Target, a HIT domain-containing protein from Streptomyces: MTAASEPAQSRCALCSALSERVVLDLRHAVILLPLRAHIAAKDGGHLVVVPRRHEPSRMRLTPVEMLSMEFGSLIASVALTQVLGTDWFNYQENGNWSVESADRHMHLHVYGRSKEAEVQTYGEALRFPLRVQLDTWHVPSLSRQQAADIREAARSAAGSPDFGLLRDALGELSRPV

Starting binder, a 74-residue minibinder: MVEEKLKNVAKEIAEEEGISEREALVYLLAYILQAYMTNGKKTIRTGDPVAERAYERAMEFLREHPEILDIFRR

A model of the two together, with the target as the first chain:
Amino acid sequence: MTAASEPAQSRCALCSALSERVVLDLRHAVILLPLRAHIAAKDGGHLVVVPRRHEPSRMRLTPVEMLSMEFGSLIASVALTQVLGTDWFNYQENGNWSVESADRHMHLHVYGRSKEAEVQTYGEALRFPLRVQLDTWHVPSLSRQQAADIREAARSAAGSPDFGLLRDALGELSRPV
Amino acid sequence: MVEEKLKNVAKEIAEEEGISEREALVYLLAYILQAYMTNGKKTIRTGDPVAERAYERAMEFLREHPEILDIFRR
């Protein structure tokens, strides 16, 4: 018998993201493939970083969650660069203003920017779908091979000497921080 | 260099507070990151005395060694 006190979390796509969406699990944060990409691979790509806990607001994150979200964003950026040749990044939270407060799960978009972009022209503002347009926003997703390569690049980046201090801090903890 | 100095502060906190060095390092890095992201504005207050003491040490370290922020600028 599961606890009946968590119905919103059981309905949350981010709390229960399917394993095929997971790029890298950092324990307190997860890097995900977006359900519907906003930026095409050839325009620079798009990954999402979420806290594992169902937390509506960045202002309420614990220290370990804050640090894990930052680590995840750096890893995601490295992975997009290595696999897609992404030139720069916009890091953005788009909010969940239309969703009830308890149902919100904050997440960070890592939007890639490419000098070779065809739609999201480099040097111009990103064009974002309105919430009501998400089902009709026609952006090609990563191919299966690109997704596999991104998972491998993320795993490799997480083990990189460049992130040694962050990895040392975010390894196994004797208690939550 | 600066990273090792921060690890030494983490060791001191760990000994003083009875927590692991890794836990101390998480506190220090998280508070330094928070200061970086808020331009030093004071934004978070906790009821955890260990966290409050780590915050004070993190702000002292950041003042003395601002180059630690390079770990977030890679």

The site is a mostly helical patch of the target, where nonpolar Pro63, Val64, Met66, Leu67, Leu165 and Ala169 lie beside acidic Glu70 and Asp168. The binder lays its second helix across it, supported by its first and fourth. Nothing here is measured in a lab: the structures are computed, and so is every outcome.

The first variant is Ile44Pro, at a binder loop residue with no lasting target contact. By the model's reckoning, it binds more strongly than the starting design, so it is carried forward. Pro44 makes no lasting contact either, and the binder's Arg74 lets go of the target's Asp162 and Phe163. Contacts don't explain the gain, though proline may stiffen the loop.

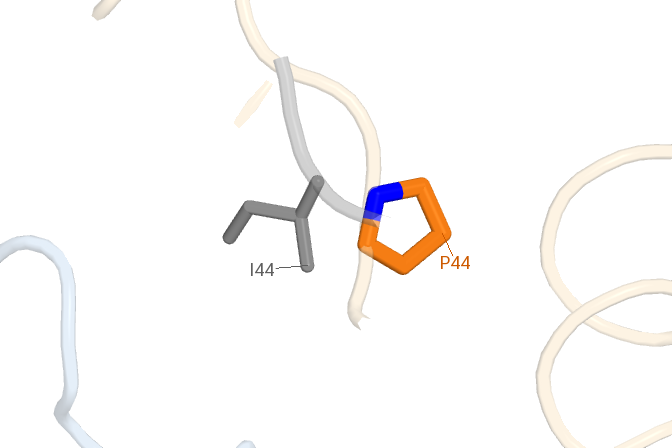
Ile44Pro, with no target residue near enough to draw; close-ups show old side chains in gray, new ones in orange and target residues in blue. Only one of the repeated predictions is pictured each time, with dashes for its possible hydrogen bonds; the text goes by what most predictions agree on, which may be fewer bonds.

Arg22Leu replaces a binder arginine in helix 2 that hydrogen-bonds to the backbone of the target's Asp168 and Glu172 and touches Ala169, Gly171 and Leu173. Carrying it, the binder is predicted to bind far worse than the best design so far. The model cannot place it reliably, plausibly because leucine's side chain offers no hydrogen bonds.

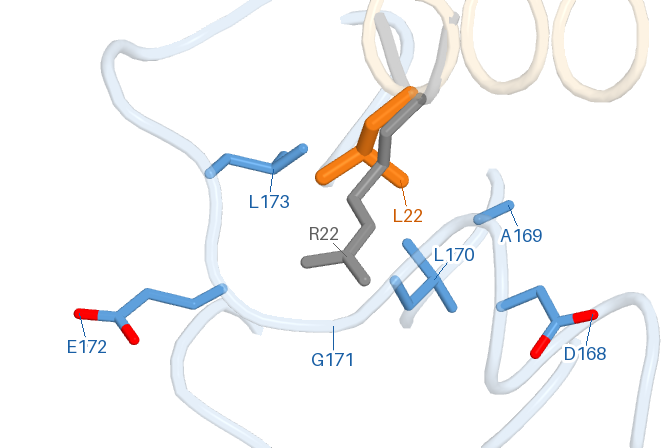
Arg22Leu overlaid on the earlier design's pose, beside target residues Asp168 through Leu173.

Glu23Gln and Leu25Phe come together in helix 2. Glu23 forms a salt bridge with the target's Arg175, hydrogen-bonds to Ser174 and touches Val177, while Leu25 rests on Leu165 and Ala169. From what the model says, the pair likely diminishes binding greatly. No dependable arrangement emerges, and either the lost charge or the bulkier ring could be responsible.

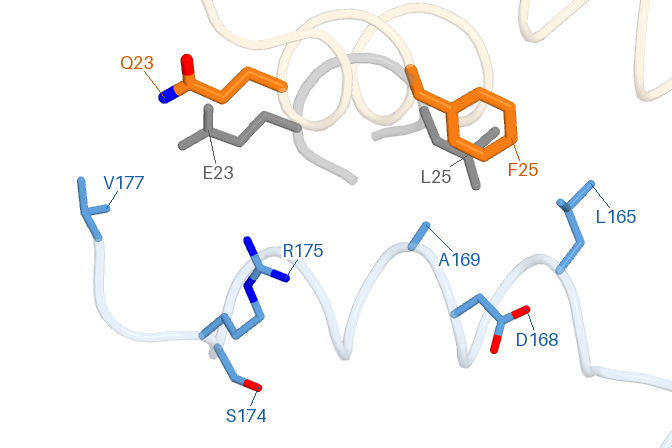
Glu23Gln and Leu25Phe with target Leu165, Ala169, Ser174, Arg175 and Val177.

Glu23Asp shortens that same acid, and Leu33Met changes a helix 2 residue lying against the target's Met66, Leu67 and Glu70. Applied to the best design so far, they strongly disfavor predicted binding. Met33 keeps those partners, but Asp23 holds none, and the binder's Arg22 loses its Asp168 bond and nears the target's like-charged Arg27. I suspect aspartate's shorter reach, though neither substitution is isolated.

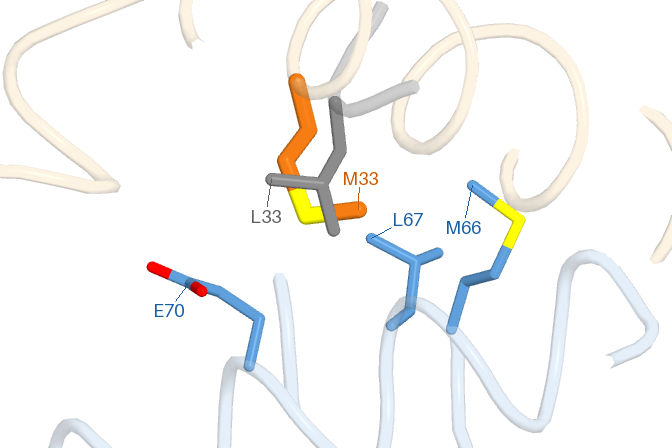
Leu33Met with target Met66, Leu67 and Glu70.

Tyr27Ile removes a helix 2 ring touching the target's Pro63 and Val177, while Arg45Gly changes a loop residue without a steady partner. The expected effect on affinity is sharply detrimental. Ile27 only grazes Pro63, and although the binder's Thr43 reaches Met59, its Glu23 loses Ser174 and Arg175. Gly45 stays off the target but may loosen the loop.

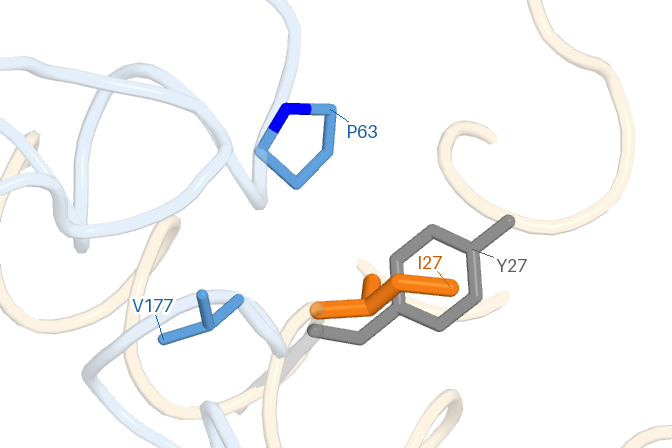
Tyr27Ile with target Pro63 and Val177.

Now take Tyr27Ile alone, again replacing the ring against Pro63 and Val177. The model rates it unfavorable for binding. Ile27 keeps only Val177, which the binder's Val26 loses. Isoleucine, branched close to the backbone, may fit awkwardly here, and the smaller drop suggests that Arg45Gly adds harm in the paired variant.

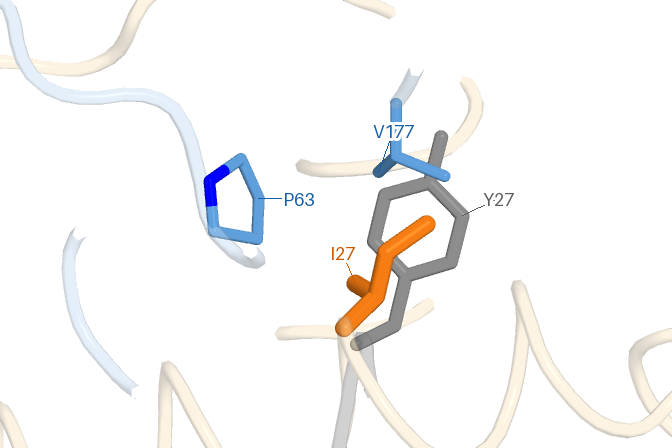
Tyr27Ile alone, with target Pro63 and Val177.

Ala30Val and Met37Ile alter helix 2 where Ala30 sits on the target's Pro63 and Met37 brushes Arg58. This variant is computed to be a weaker binder than the best design so far. Val30 adds Met66 and Leu67, but Ile37 has no steady partner, and the binder's Arg22 loses Gly171, Glu172 and Leu173. Valine may wedge the helix outward, or both branched residues may strain it.

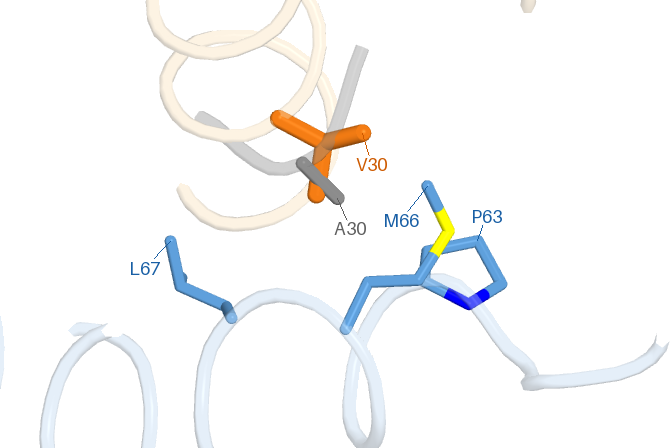
Ala30Val with target Pro63, Met66 and Leu67.

Leu6Ile changes a helix 1 residue that skims the target's Leu165, and Leu25Gln changes the leucine resting on Leu165 and Ala169. With both, the binder is expected to bind far worse. Its placement becomes uncertain. A polar amide on that greasy patch is the likelier culprit, though Leu6Ile could contribute.

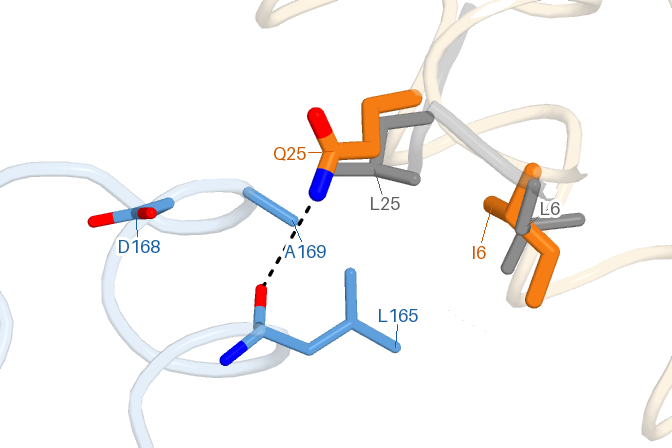
Leu25Gln and Leu6Ile with target Leu165, Asp168 and Ala169.

Ala54Leu enlarges a residue in the binder's third helix that has no steady target contact. The model says it likely diminishes binding a great deal. Leu54 also stays off the target, yet the binder's Arg22 loses Leu173 and its Glu23 loses Ser174 and Val177. The effect looks indirect, perhaps from crowding within the binder's fold.

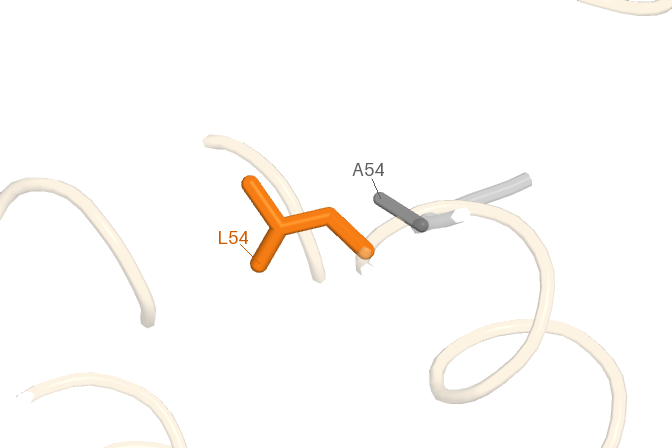
Ala54Leu, with no target residue near enough to draw.

Leu33Lys puts a positive charge where leucine meets the target's Met66, Leu67 and Glu70, and Tyr36Asp changes a helix 2 residue with no lasting partner. Together they favor predicted binding, and this becomes the best design so far. Lys33 touches only Glu70, while Asp36 stays off the target and the binder's Arg22 loses its backbone hydrogen bonds. Lysine beside an acid is a plausible gain, but the credit belongs to the pair.

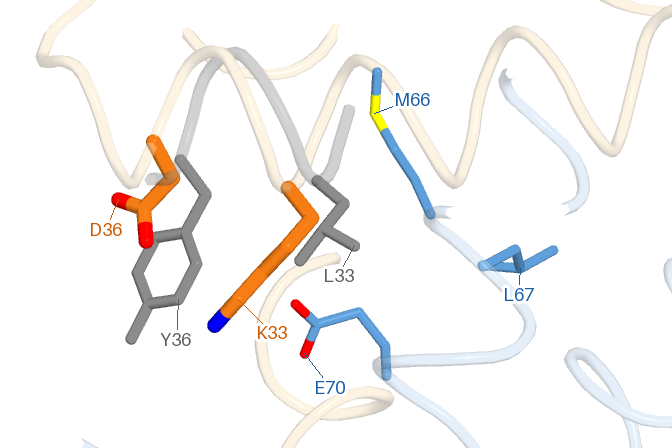
Leu33Lys and Tyr36Asp with target Met66, Leu67 and Glu70.

Tyr27Ala trims away the ring that now touches just the target's Pro63. Essentially no effect on affinity is expected, and tyrosine stays. Ala27 scarcely reaches Pro63, while the binder's Arg22 gains a backbone bond to Leu170 and its Lys7 loses the Asp168 salt bridge. The ring seems dispensable here, so isoleucine's trouble may lie in its shape or in the earlier background.

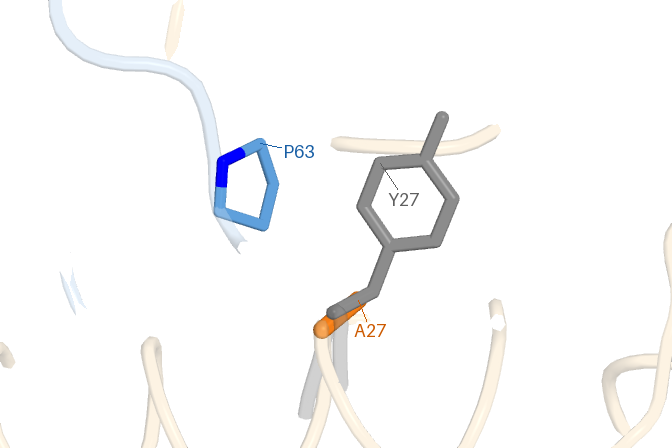
Tyr27Ala with target Pro63.

Arg22Leu returns in this background, where the arginine's only steady partner is the target's Ala169. The prediction for binding is strongly unfavorable. Leu22 lies against Glu172 instead, and the binder's Lys7 and Gln34 lose Asp168 and Met66, respectively. Arginine's length and charge seem to suit this acidic stretch even without persistent hydrogen bonds.

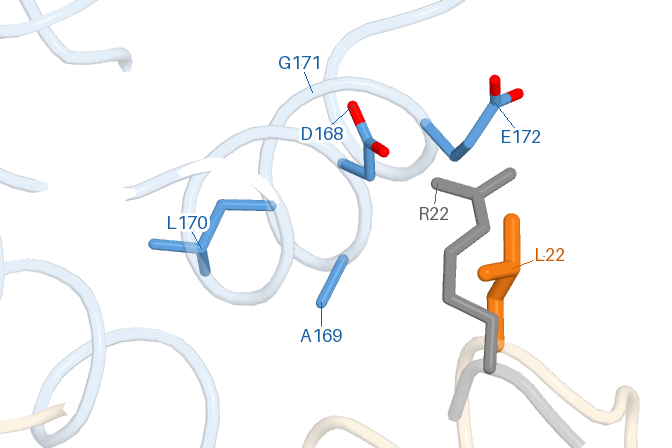
Arg22Leu with target residues Asp168 through Glu172.

Phe72Gln replaces a ring in the binder's fourth helix that lies against the target's Leu67 and Glu70. By the model's reckoning, this is a much weaker binder than the best design so far. Gln72 makes only glancing contact with the target's Leu67, Leu74, Phe163 and Leu166. A flexible amide probably fills that nonpolar hollow poorly.

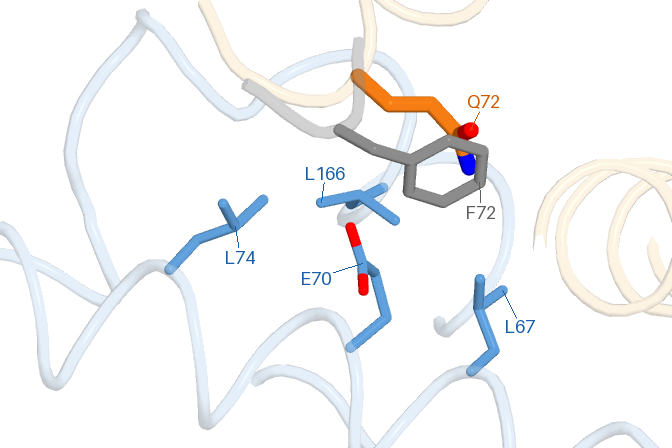
Phe72Gln with target Leu67, Glu70, Leu74 and Leu166.

Val26Asn changes the helix 2 residue nestled among the target's Pro63, Val64, Leu67 and Ala169. Carrying it, the binder is predicted to bind far worse. The model finds no trustworthy docking, presumably because burying asparagine strips water from its amide without supplying hydrogen-bond partners.

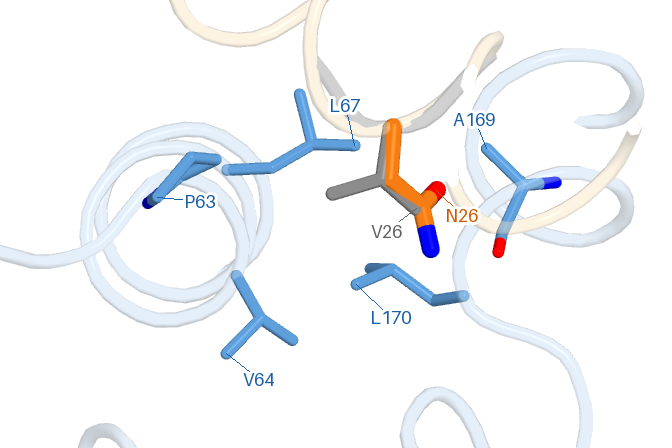
Val26Asn overlaid on the earlier design's pose, with target Pro63, Val64, Leu67 and Ala169.

Val26Ala shrinks that same valine, while Phe72Tyr adds a hydroxyl to the ring against the target's Leu67 and Glu70. The model suggests they diminish binding severely. Ala26 retains only Ala169, Tyr72 keeps the ring's partners, and the binder's Gln34 loses Met66. An underfilled pocket at position 26 seems likely, though the hydroxyl may cost something too.

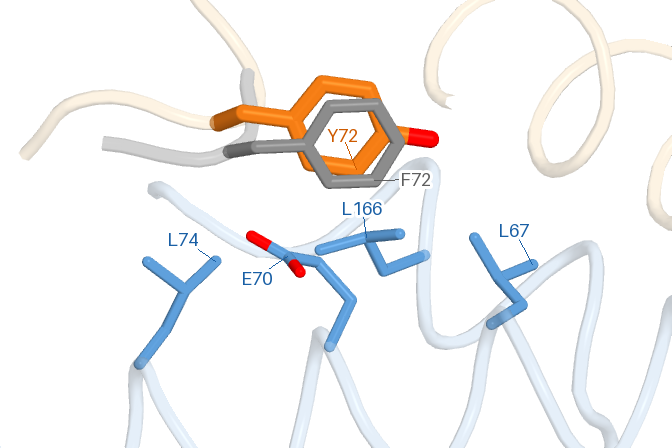
Phe72Tyr with target Leu67, Glu70, Leu74 and Leu166.

Met37Phe and Arg45Phe put rings where methionine touches the target's Arg58 and arginine brushes Met59 and Arg60. Applied to the best design so far, they are about neutral for predicted binding and are not kept. Phe37 still meets Arg58, Phe45 finds no steady partner, and the binder's Pro44 reaches Met59. These peripheral positions look tolerant, unless opposing effects cancel.

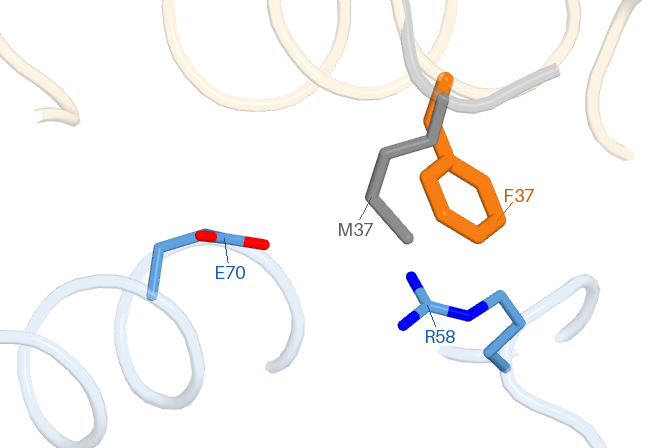
Met37Phe with target Arg58 and Glu70.

Val26Ile enlarges the valine among the target's Pro63, Val64, Leu67 and Ala169, and Pro44His replaces the loop proline, which has no steady contact. The expected effect on affinity is detrimental. Ile26 loses Leu67, while His44 hydrogen-bonds to the Met59 backbone. That bond may not compensate for a poorer pocket fit or a floppier loop.

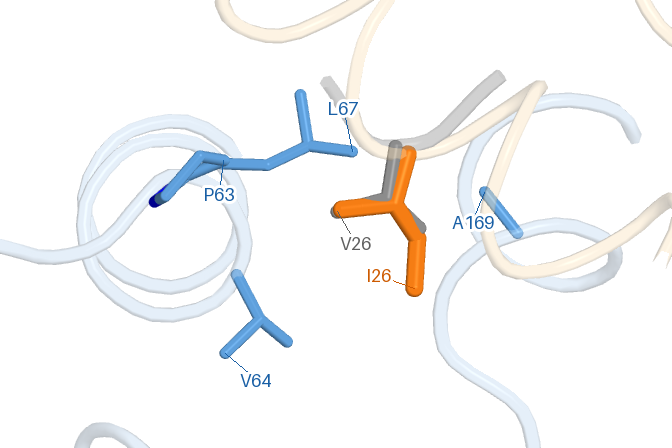
Val26Ile with target Pro63, Val64, Leu67 and Ala169.

Arg45Gln changes the loop arginine brushing the target's Met59 and Arg60. With it, Arg74Tyr replaces the binder's C-terminal residue, which only skims the target's Leu74, Ser77, Val78 and Phe163. The pair is predicted to be favorable for binding and is kept. Gln45 remains marginal, but Tyr74 settles against Ser77, Val78, Thr81 and Phe89. That new packing is the likelier explanation, though removing a positive charge near Arg60 could also help.

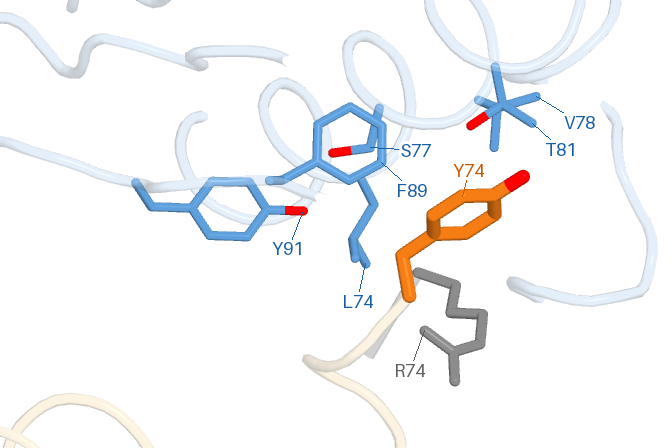
Arg74Tyr with target Leu74, Ser77, Val78, Thr81, Phe89 and Tyr91.

That variant is the best overall, combining Leu33Lys, Tyr36Asp, Ile44Pro, Arg45Gln and Arg74Tyr. Its modelled interface is confident, and it is predicted to bind far better than the start.

Final sequence: MVEEKLKNVAKEIAEEEGISEREALVYLLAYIKQADMTNGKKTPQTGDPVAERAYERAMEFLREHPEILDIFRY

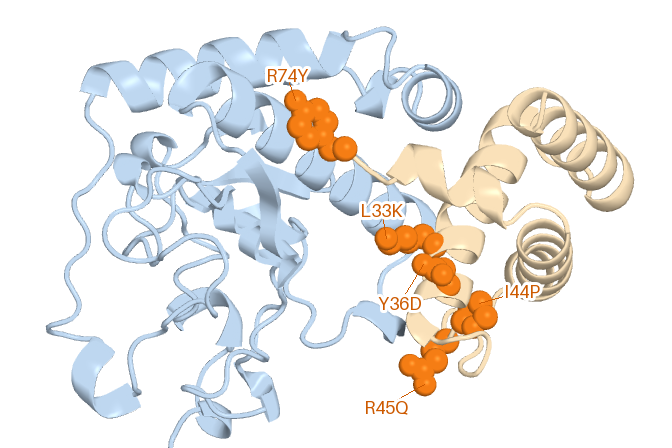
The final complex, with the target pale blue, the binder pale orange and side chains that differ from the start as orange spheres.

The predictions favor a closely fitted nonpolar center. The binder's Val26 sits among the target's Pro63, Val64, Leu67 and Ala169, and its Phe72 lies against Leu67. Its Leu25, Leu29 and Ile71 cover Leu165, with a small Ala30 over Pro63 and Met66.

Around that center, they favor positive side chains facing the target's acids. In the final model, Arg22 bonds to the Asp168 backbone, Lys7 forms a salt bridge with Asp168, and Lys33 forms one with Glu70. Proline is favored at binder position 44, and tyrosine at 74 appears to extend the interface toward the target's Val78 and Phe89.

Avoid polar amides at binder positions 26 and 72, leucine at 22 or 54, and isoleucine at 27, although alanine is tolerated there. Changing Glu23 or Leu25, or resizing Val26 or Ala30, also looks risky, but that evidence comes only from paired substitutions.